Side chain changes in a minibinder for a beetle carboxypeptidase inhibitor

A phenylalanine sits in a loop of our target, a carboxypeptidase inhibitor from the beetle group Cucujiformia, offering a flat, greasy ring to a partner. Here that partner is a helical minibinder of 65 residues.

Target sequence: MLPSFVLLFFISSTAFSIESNFYREEPCANVRGYCVLEKECPHSVESSFKQLCRNQMNEGAVCCQNFPTKQLNCLQLHNECKRKSECPDFINLGQKGCKPGDTCCVLVS

Starting binder: SQKEIIKEIKELIKEVKAKLKSQSPEKKKRIEKIVKKIEKGIDKGNVDNLSVIREVLFQVEDELQ

The ring is the target's Phe90, and the binder's second helix lies along its loop. The third helix touches the same loop and also reaches the target's positively charged Arg24, Arg32 and Lys96. All structures and binding effects described here are computed, not measured. Each round changes the parent, meaning the best design so far, and is judged against it.

Round 1 changes the binder's Lys37 to Ser in the second helix, where the lysine rests against the target's Phe90. Our calculations indicate that this favors complex formation. Serine still touches the ring, while the binder's Arg30 settles against target Leu93 and its Arg54 loses a hydrogen bond to the side chain of target Asn30. A smaller residue may let the helix fit the loop more closely. Ser37 is carried forward.

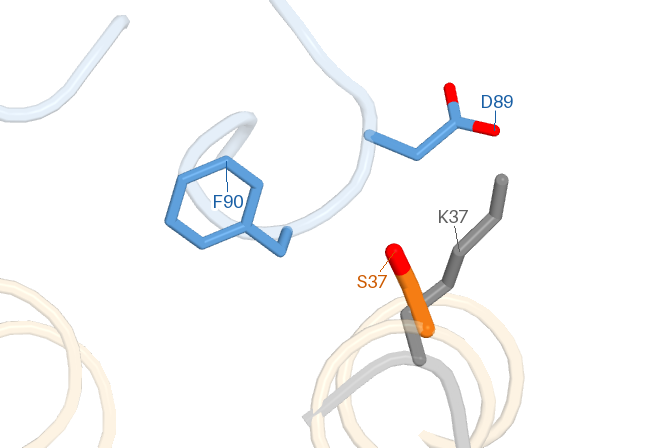
Lys37 to Ser beside target Asp89 and Phe90, with the old side chain in gray, the new one in orange and target residues in blue. Dashes in these pictures mark polar contacts in a single prediction; the text follows the consensus of the predictions, so the two can differ.

Round 2 changes Asp62 to Trp in the third helix. The aspartate forms a salt bridge, a pairing of opposite charges, with the target's Arg32. For this variant, the predicted strength of binding shrinks sharply. No reliable bound arrangement emerges, probably because the charge pairing is gone, and the bulky ring may also be hard to accommodate.

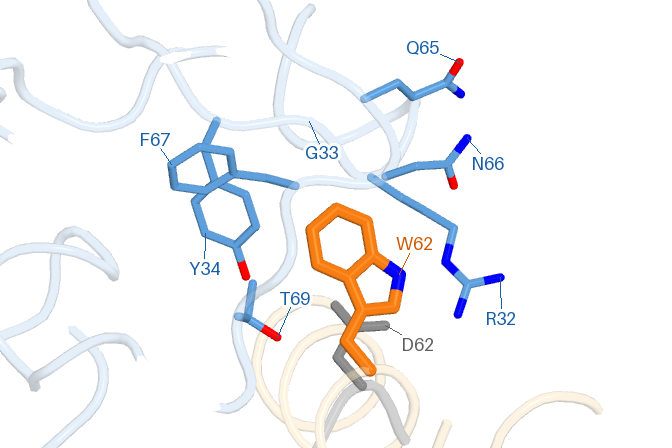
Asp62 to Trp among target residues including Arg32, Tyr34 and Thr69.

Round 3 combines Ile38 to Val with Glu63 to Arg. Ile38, in the second helix, only grazes target Phe90, while Glu63, in the third, pairs with target Lys96. If both changes are introduced, binding is expected to weaken greatly, and the binder cannot be placed with confidence. Facing a lysine with another positive charge is a plausible cause, though this round cannot separate the two changes.

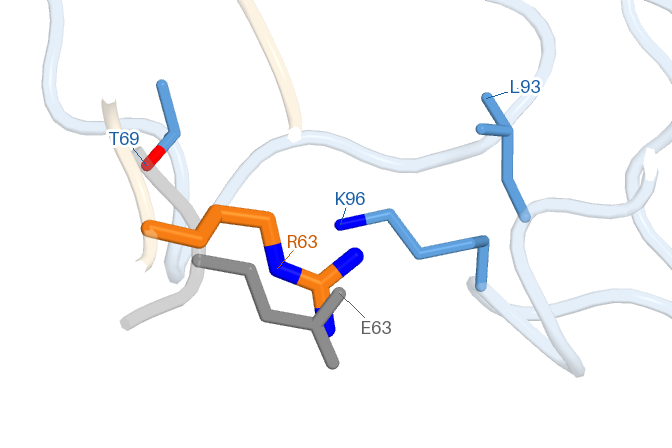
Glu63 to Arg with target Thr69, Leu93 and Lys96.

Round 4 changes Arg30 to Val in the second helix. The arginine lies against target Leu93 and hydrogen bonds to its backbone. Versus the parent, this variant is predicted to be the weaker binder. Its position on the target becomes uncertain, perhaps because valine has neither the reach nor the side chain donor for that bond.

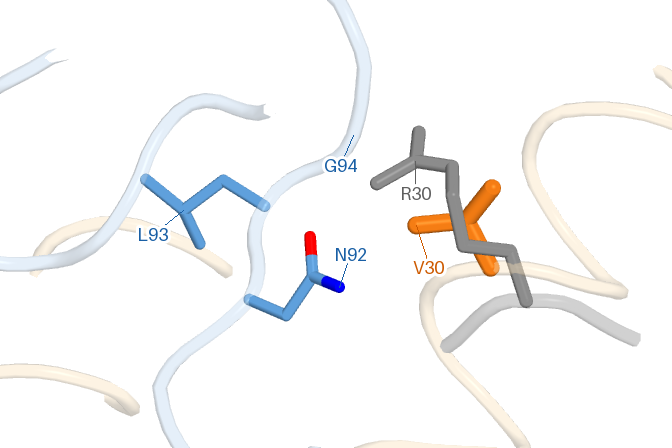
Arg30 to Val near target Asn92, Leu93 and Gly94.

Round 5 changes Gln23 to Glu, at a binder loop position with no lasting target contact. With this change, the modelled hold on the target is essentially unchanged. Glutamate finds no partner either, which probably explains the indifference, although the binder's Arg30 no longer leans on target Leu93. The parent keeps Gln23.

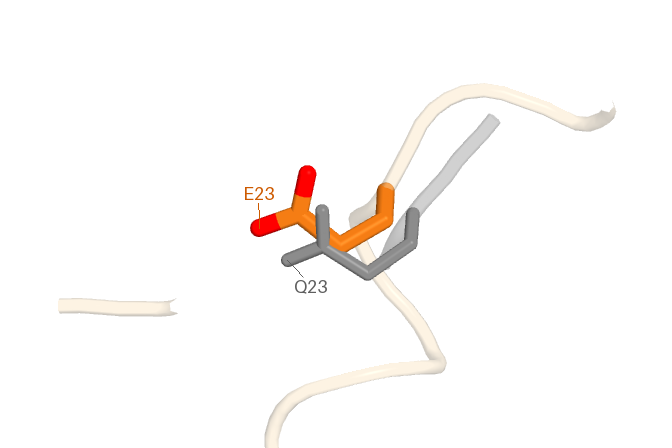
Gln23 to Glu, with no target residue close enough to draw.

Round 6 pairs Ile34 to Thr with Phe58 to Lys. In the second helix, Ile34 nestles against target Phe90 and Leu93. In the third, Phe58 lies against target Arg32 and hydrogen bonds to it through the binder's backbone. The variant is computed to perform far worse than the parent, with no dependable placement. Both changes swap a hydrophobic contact residue for a polar one, and lysine also brings positive charge toward the arginine, so either could be responsible.

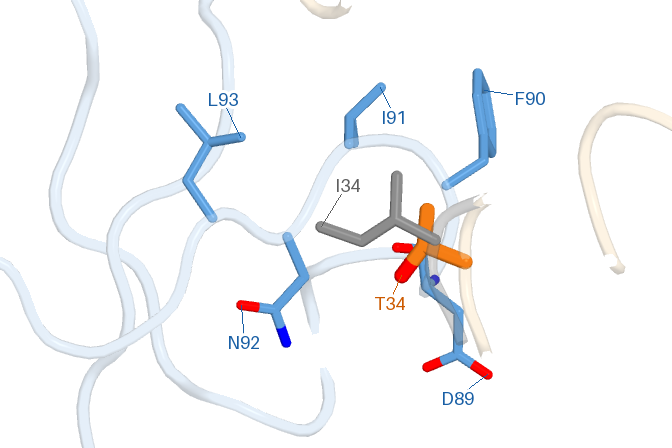
Ile34 to Thr, with the variant laid onto the earlier design's pose beside target Phe90, Asn92 and Leu93.

Round 7 changes Gly41 to Glu in the second helix, where glycine makes no consistent contact with the target. The calculations indicate that this strongly favors complex formation. Glu41 now reaches target Phe90, and the binder's Ile38 closes on the ring too. The binder's Ser37 gains contact with target Asp89 and a hydrogen bond to the Phe90 backbone, while its Ile34 slips off the ring and its Arg30 stops leaning on target Leu93.

Glutamate's carbon stem probably fills space that glycine leaves empty, and replacing a flexible glycine may also steady the helix. This variant becomes the parent.

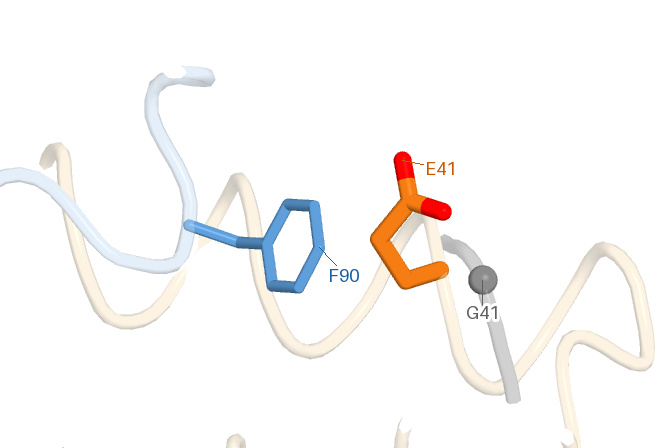
Gly41 to Glu next to target Phe90.

Round 8 changes both Glu61 and Asp62 to Val. Each of these third-helix acids forms a salt bridge with target Arg32. For the double variant, computed binding strength falls steeply. Val61 has no regular partner, and Val62 merely brushes target Thr69. The backbone hydrogen bonds involving the binder's Arg54 and Phe58 disappear, although its Ser51 gains a bond to target Glu26. The likely problem is that valine cannot balance the arginine's charge.

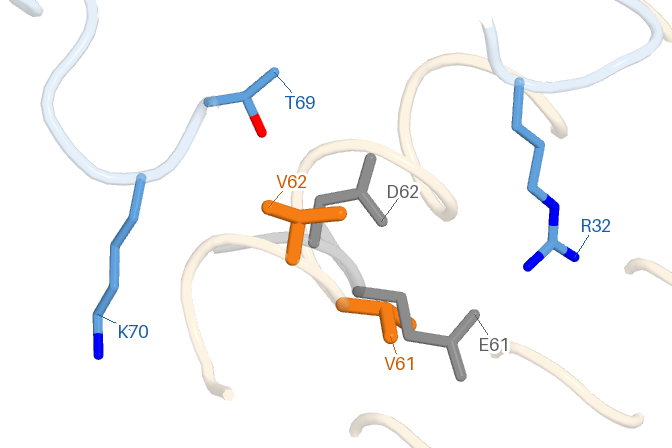
Glu61 to Val and Asp62 to Val with target Arg32, Thr69 and Lys70.

Round 9 tries Ile38 to Val alone, with the isoleucine now resting on target Phe90. If this change is introduced, predicted binding stays about the same. Valine keeps the ring contact, so a slightly smaller hydrophobe seems sufficient, though the binder's Ser37 loses its bond to the target backbone. The parent retains Ile38. This points to Glu63 to Arg as the trouble in round 3, with the caveat that the parent has since changed.

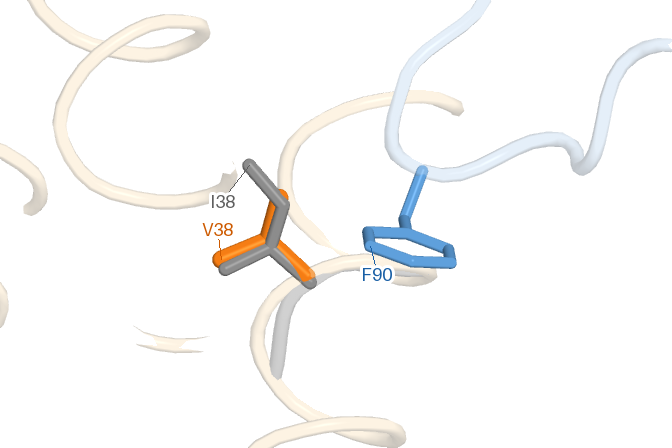
Ile38 to Val beside target Phe90.

Round 10 changes Gln59 to Thr in the third helix. The glutamine hydrogen bonds to target Asn79 and touches target Leu93. Compared with the parent, the variant is predicted to be a much weaker binder. Threonine keeps the leucine contact but loses the hydrogen bond, and new contacts elsewhere with target Asp89, Glu26 and Asn30 do not compensate. Although polar, threonine is probably too short to span the gap.

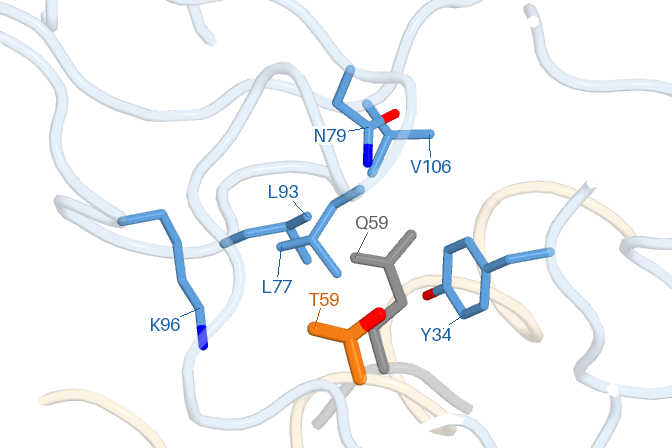
Gln59 to Thr among target residues including Tyr34, Asn79 and Leu93.

Round 11 changes Gln65 to Arg at the binder's tail, whose backbone hydrogen bonds to target Lys70. With arginine here, the binder's computed hold is much as before. The backbone bond survives, and the new side chain bonds to target Asn66 but sits near the like charge of target Arg32. Gain and repulsion may cancel. Gln65 stays.

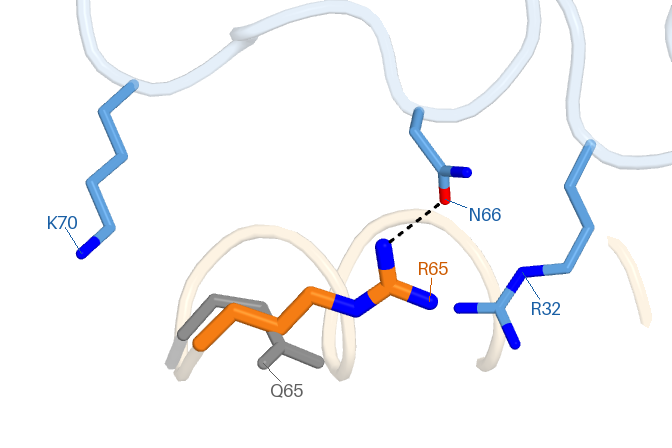
Gln65 to Arg with target Arg32, Asn66 and Lys70.

Round 12 combines Phe58 to Glu with Gln65 to Trp. In the parent, Phe58 rests on target Arg32 and bonds to it through the main chain, while the Gln65 backbone bonds to target Lys70. Against the target, the variant is predicted to perform far worse than the parent.

The binder shifts, and its Glu58 and Glu8 form salt bridges with target Arg32. Trp65 finds no stable contact, and the binder's Arg30 and Ser37 lose their hydrogen bonds to the target backbone. Extra charge pairs apparently cannot repay the disturbed fit, though either change might cause the shift.

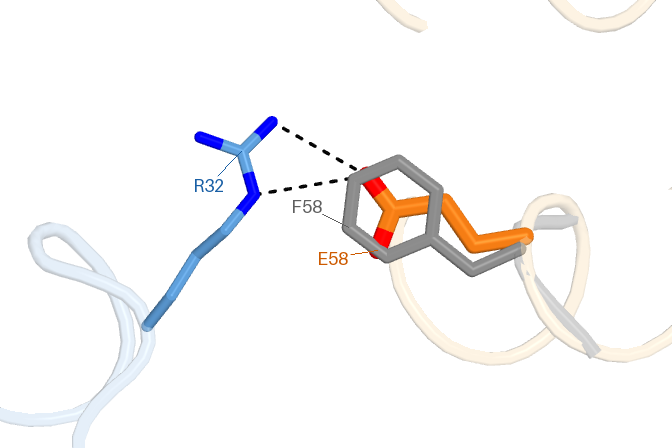
Phe58 to Glu beside target Arg32, with the old binder laid onto the new pose.

Round 13 pairs Ile5 to Leu with Glu55 to Lys. Ile5, in the first helix, has no persistent target contact. Glu55, in the third, forms a salt bridge with target Arg24 and touches target Val106. Our calculations indicate that the pair favors complex formation.

Leu5 remains off the interface, while Lys55 pairs with target Glu26, touches Ala29 and hydrogen bonds to Asn30, all on a target helix. The binder's Gln59 adds bonds to target Tyr34 and the backbone of target Leu77. With both charges available on this patch, the reversal may simply trade one partner for a richer set, but neither change is tested alone. Both are carried forward.

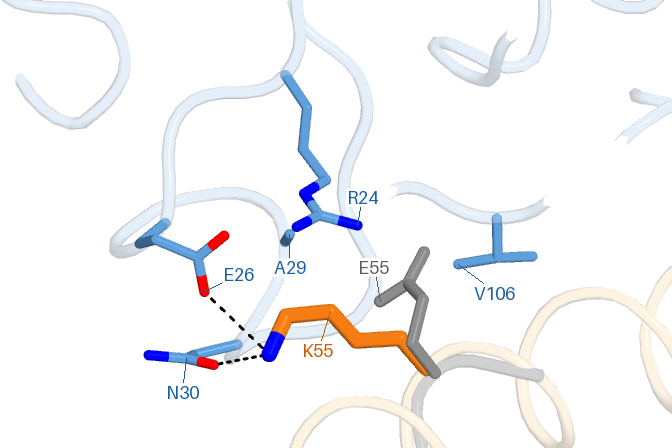
Glu55 to Lys with target Arg24, Glu26, Ala29, Asn30 and Val106.

Round 14 changes Ser37 to Ile. The serine touches target Asp89 and Phe90 and hydrogen bonds to the latter's backbone. For this variant, modelled binding strength drops a long way. Isoleucine touches the same residues but cannot make the bond. The binder's Glu41 and Asn49 come off the ring, and its Ile34 trades target Leu93 for Phe90. Taken with the original lysine, this suggests a tight spot that suits a small side chain.

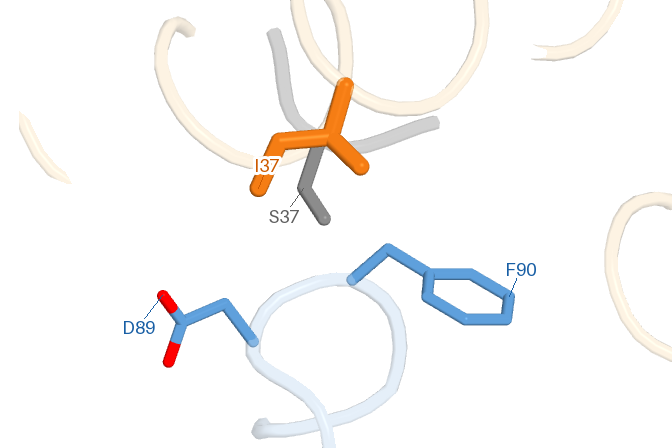
Ser37 to Ile beside target Asp89 and Phe90.

Round 15 changes Arg54 to Asn in the third helix, where the arginine hydrogen bonds to the backbone of target Asn30. If asparagine is introduced, binding is expected to weaken severely. The calculations give no trustworthy complex to inspect. Asparagine can donate hydrogen bonds too, but it may fall short of that backbone.

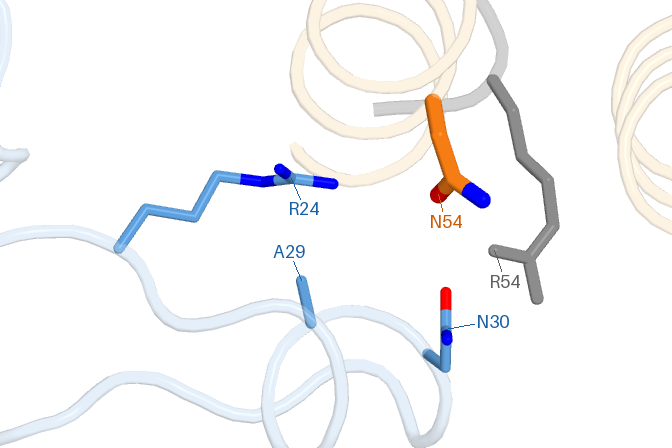
Arg54 to Asn near target Arg24, Ala29 and Asn30.

Round 16 changes Glu41 to Ile, where the glutamate lies against target Phe90. Versus the parent, this variant is predicted to be the stronger binder. Isoleucine keeps the contact, and the binder's Ile34 returns to the ring. The order of glycine, then glutamate, then isoleucine suggests that this position benefits from nonpolar bulk and has no need of a charge. Ile41 is carried forward.

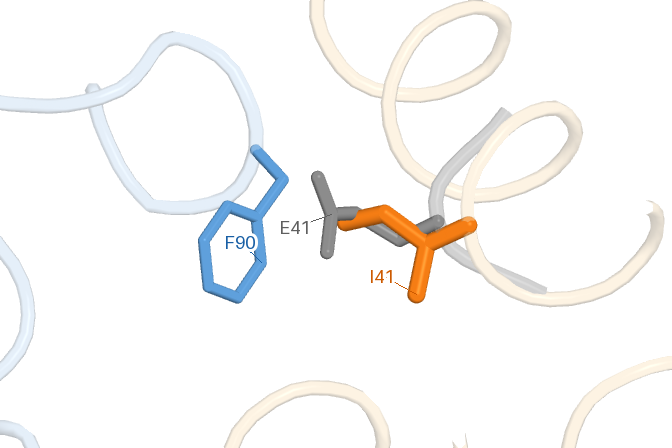
Glu41 to Ile next to target Phe90.

Round 17 changes Glu63 to Gln, at the salt bridge with target Lys96. With this change, the predicted hold loosens drastically, and no convincing bound position is found. Glutamine is nearly the same shape as glutamate but neutral, so the negative charge is probably what matters, in keeping with round 3.

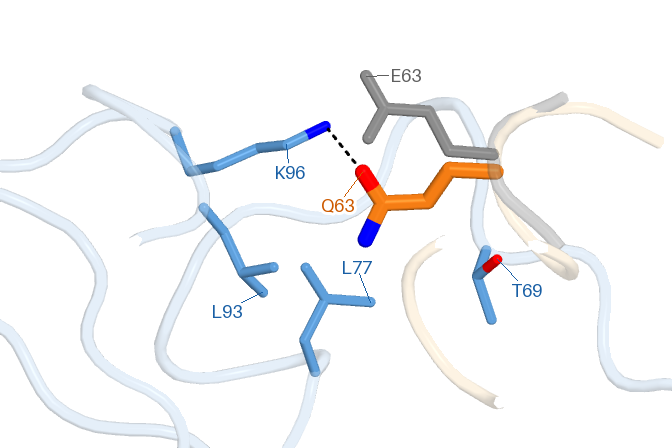
Glu63 to Gln with target Thr69, Leu77, Leu93 and Lys96.

The best design overall comes from round 16. Relative to the start, it carries Ile5 to Leu, Lys37 to Ser, Gly41 to Ile and Glu55 to Lys. It is predicted to bind far better, and its interface is modelled with confidence.

Final binder: SQKELIKEIKELIKEVKAKLKSQSPEKKKRIEKIVKSIEKIIDKGNVDNLSVIRKVLFQVEDELQ

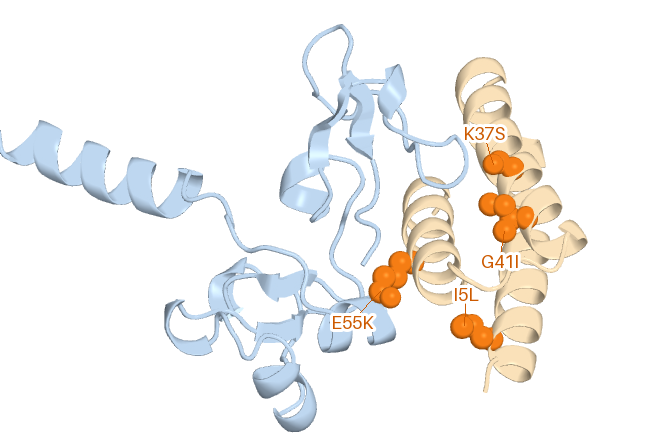
The whole final complex, with the target in pale blue, the binder in pale orange and side chains that differ from the start as orange spheres.

Around the target's Phe90, the predictions favor a hydrophobic cradle built from the binder's Ile34, Ile38, Ile41 and Ile53, with valine tolerated at 38 and a small serine at 37. They also favor long polar side chains at binder positions 30, 54 and 59: arginines to reach the backbones of target Leu93 and Asn30, and glutamine to reach target Asn79. Binder positions 23 and 65 each tolerate the change tried there alone.

Along the binder's third helix, the predictions favor matching each local charge. That means acids at 61 and 62 for target Arg32 and an acid at 63 for target Lys96. Lysine at 55 facing target Glu26 and phenylalanine at 58 against Arg32 complete the pattern, although the evidence for 34, 55, 58 and 61 comes only from paired changes. What the predictions disfavor is removing those acids, shortening the long hydrogen bond donors, crowding position 37 or leaving position 41 without a side chain to meet the ring.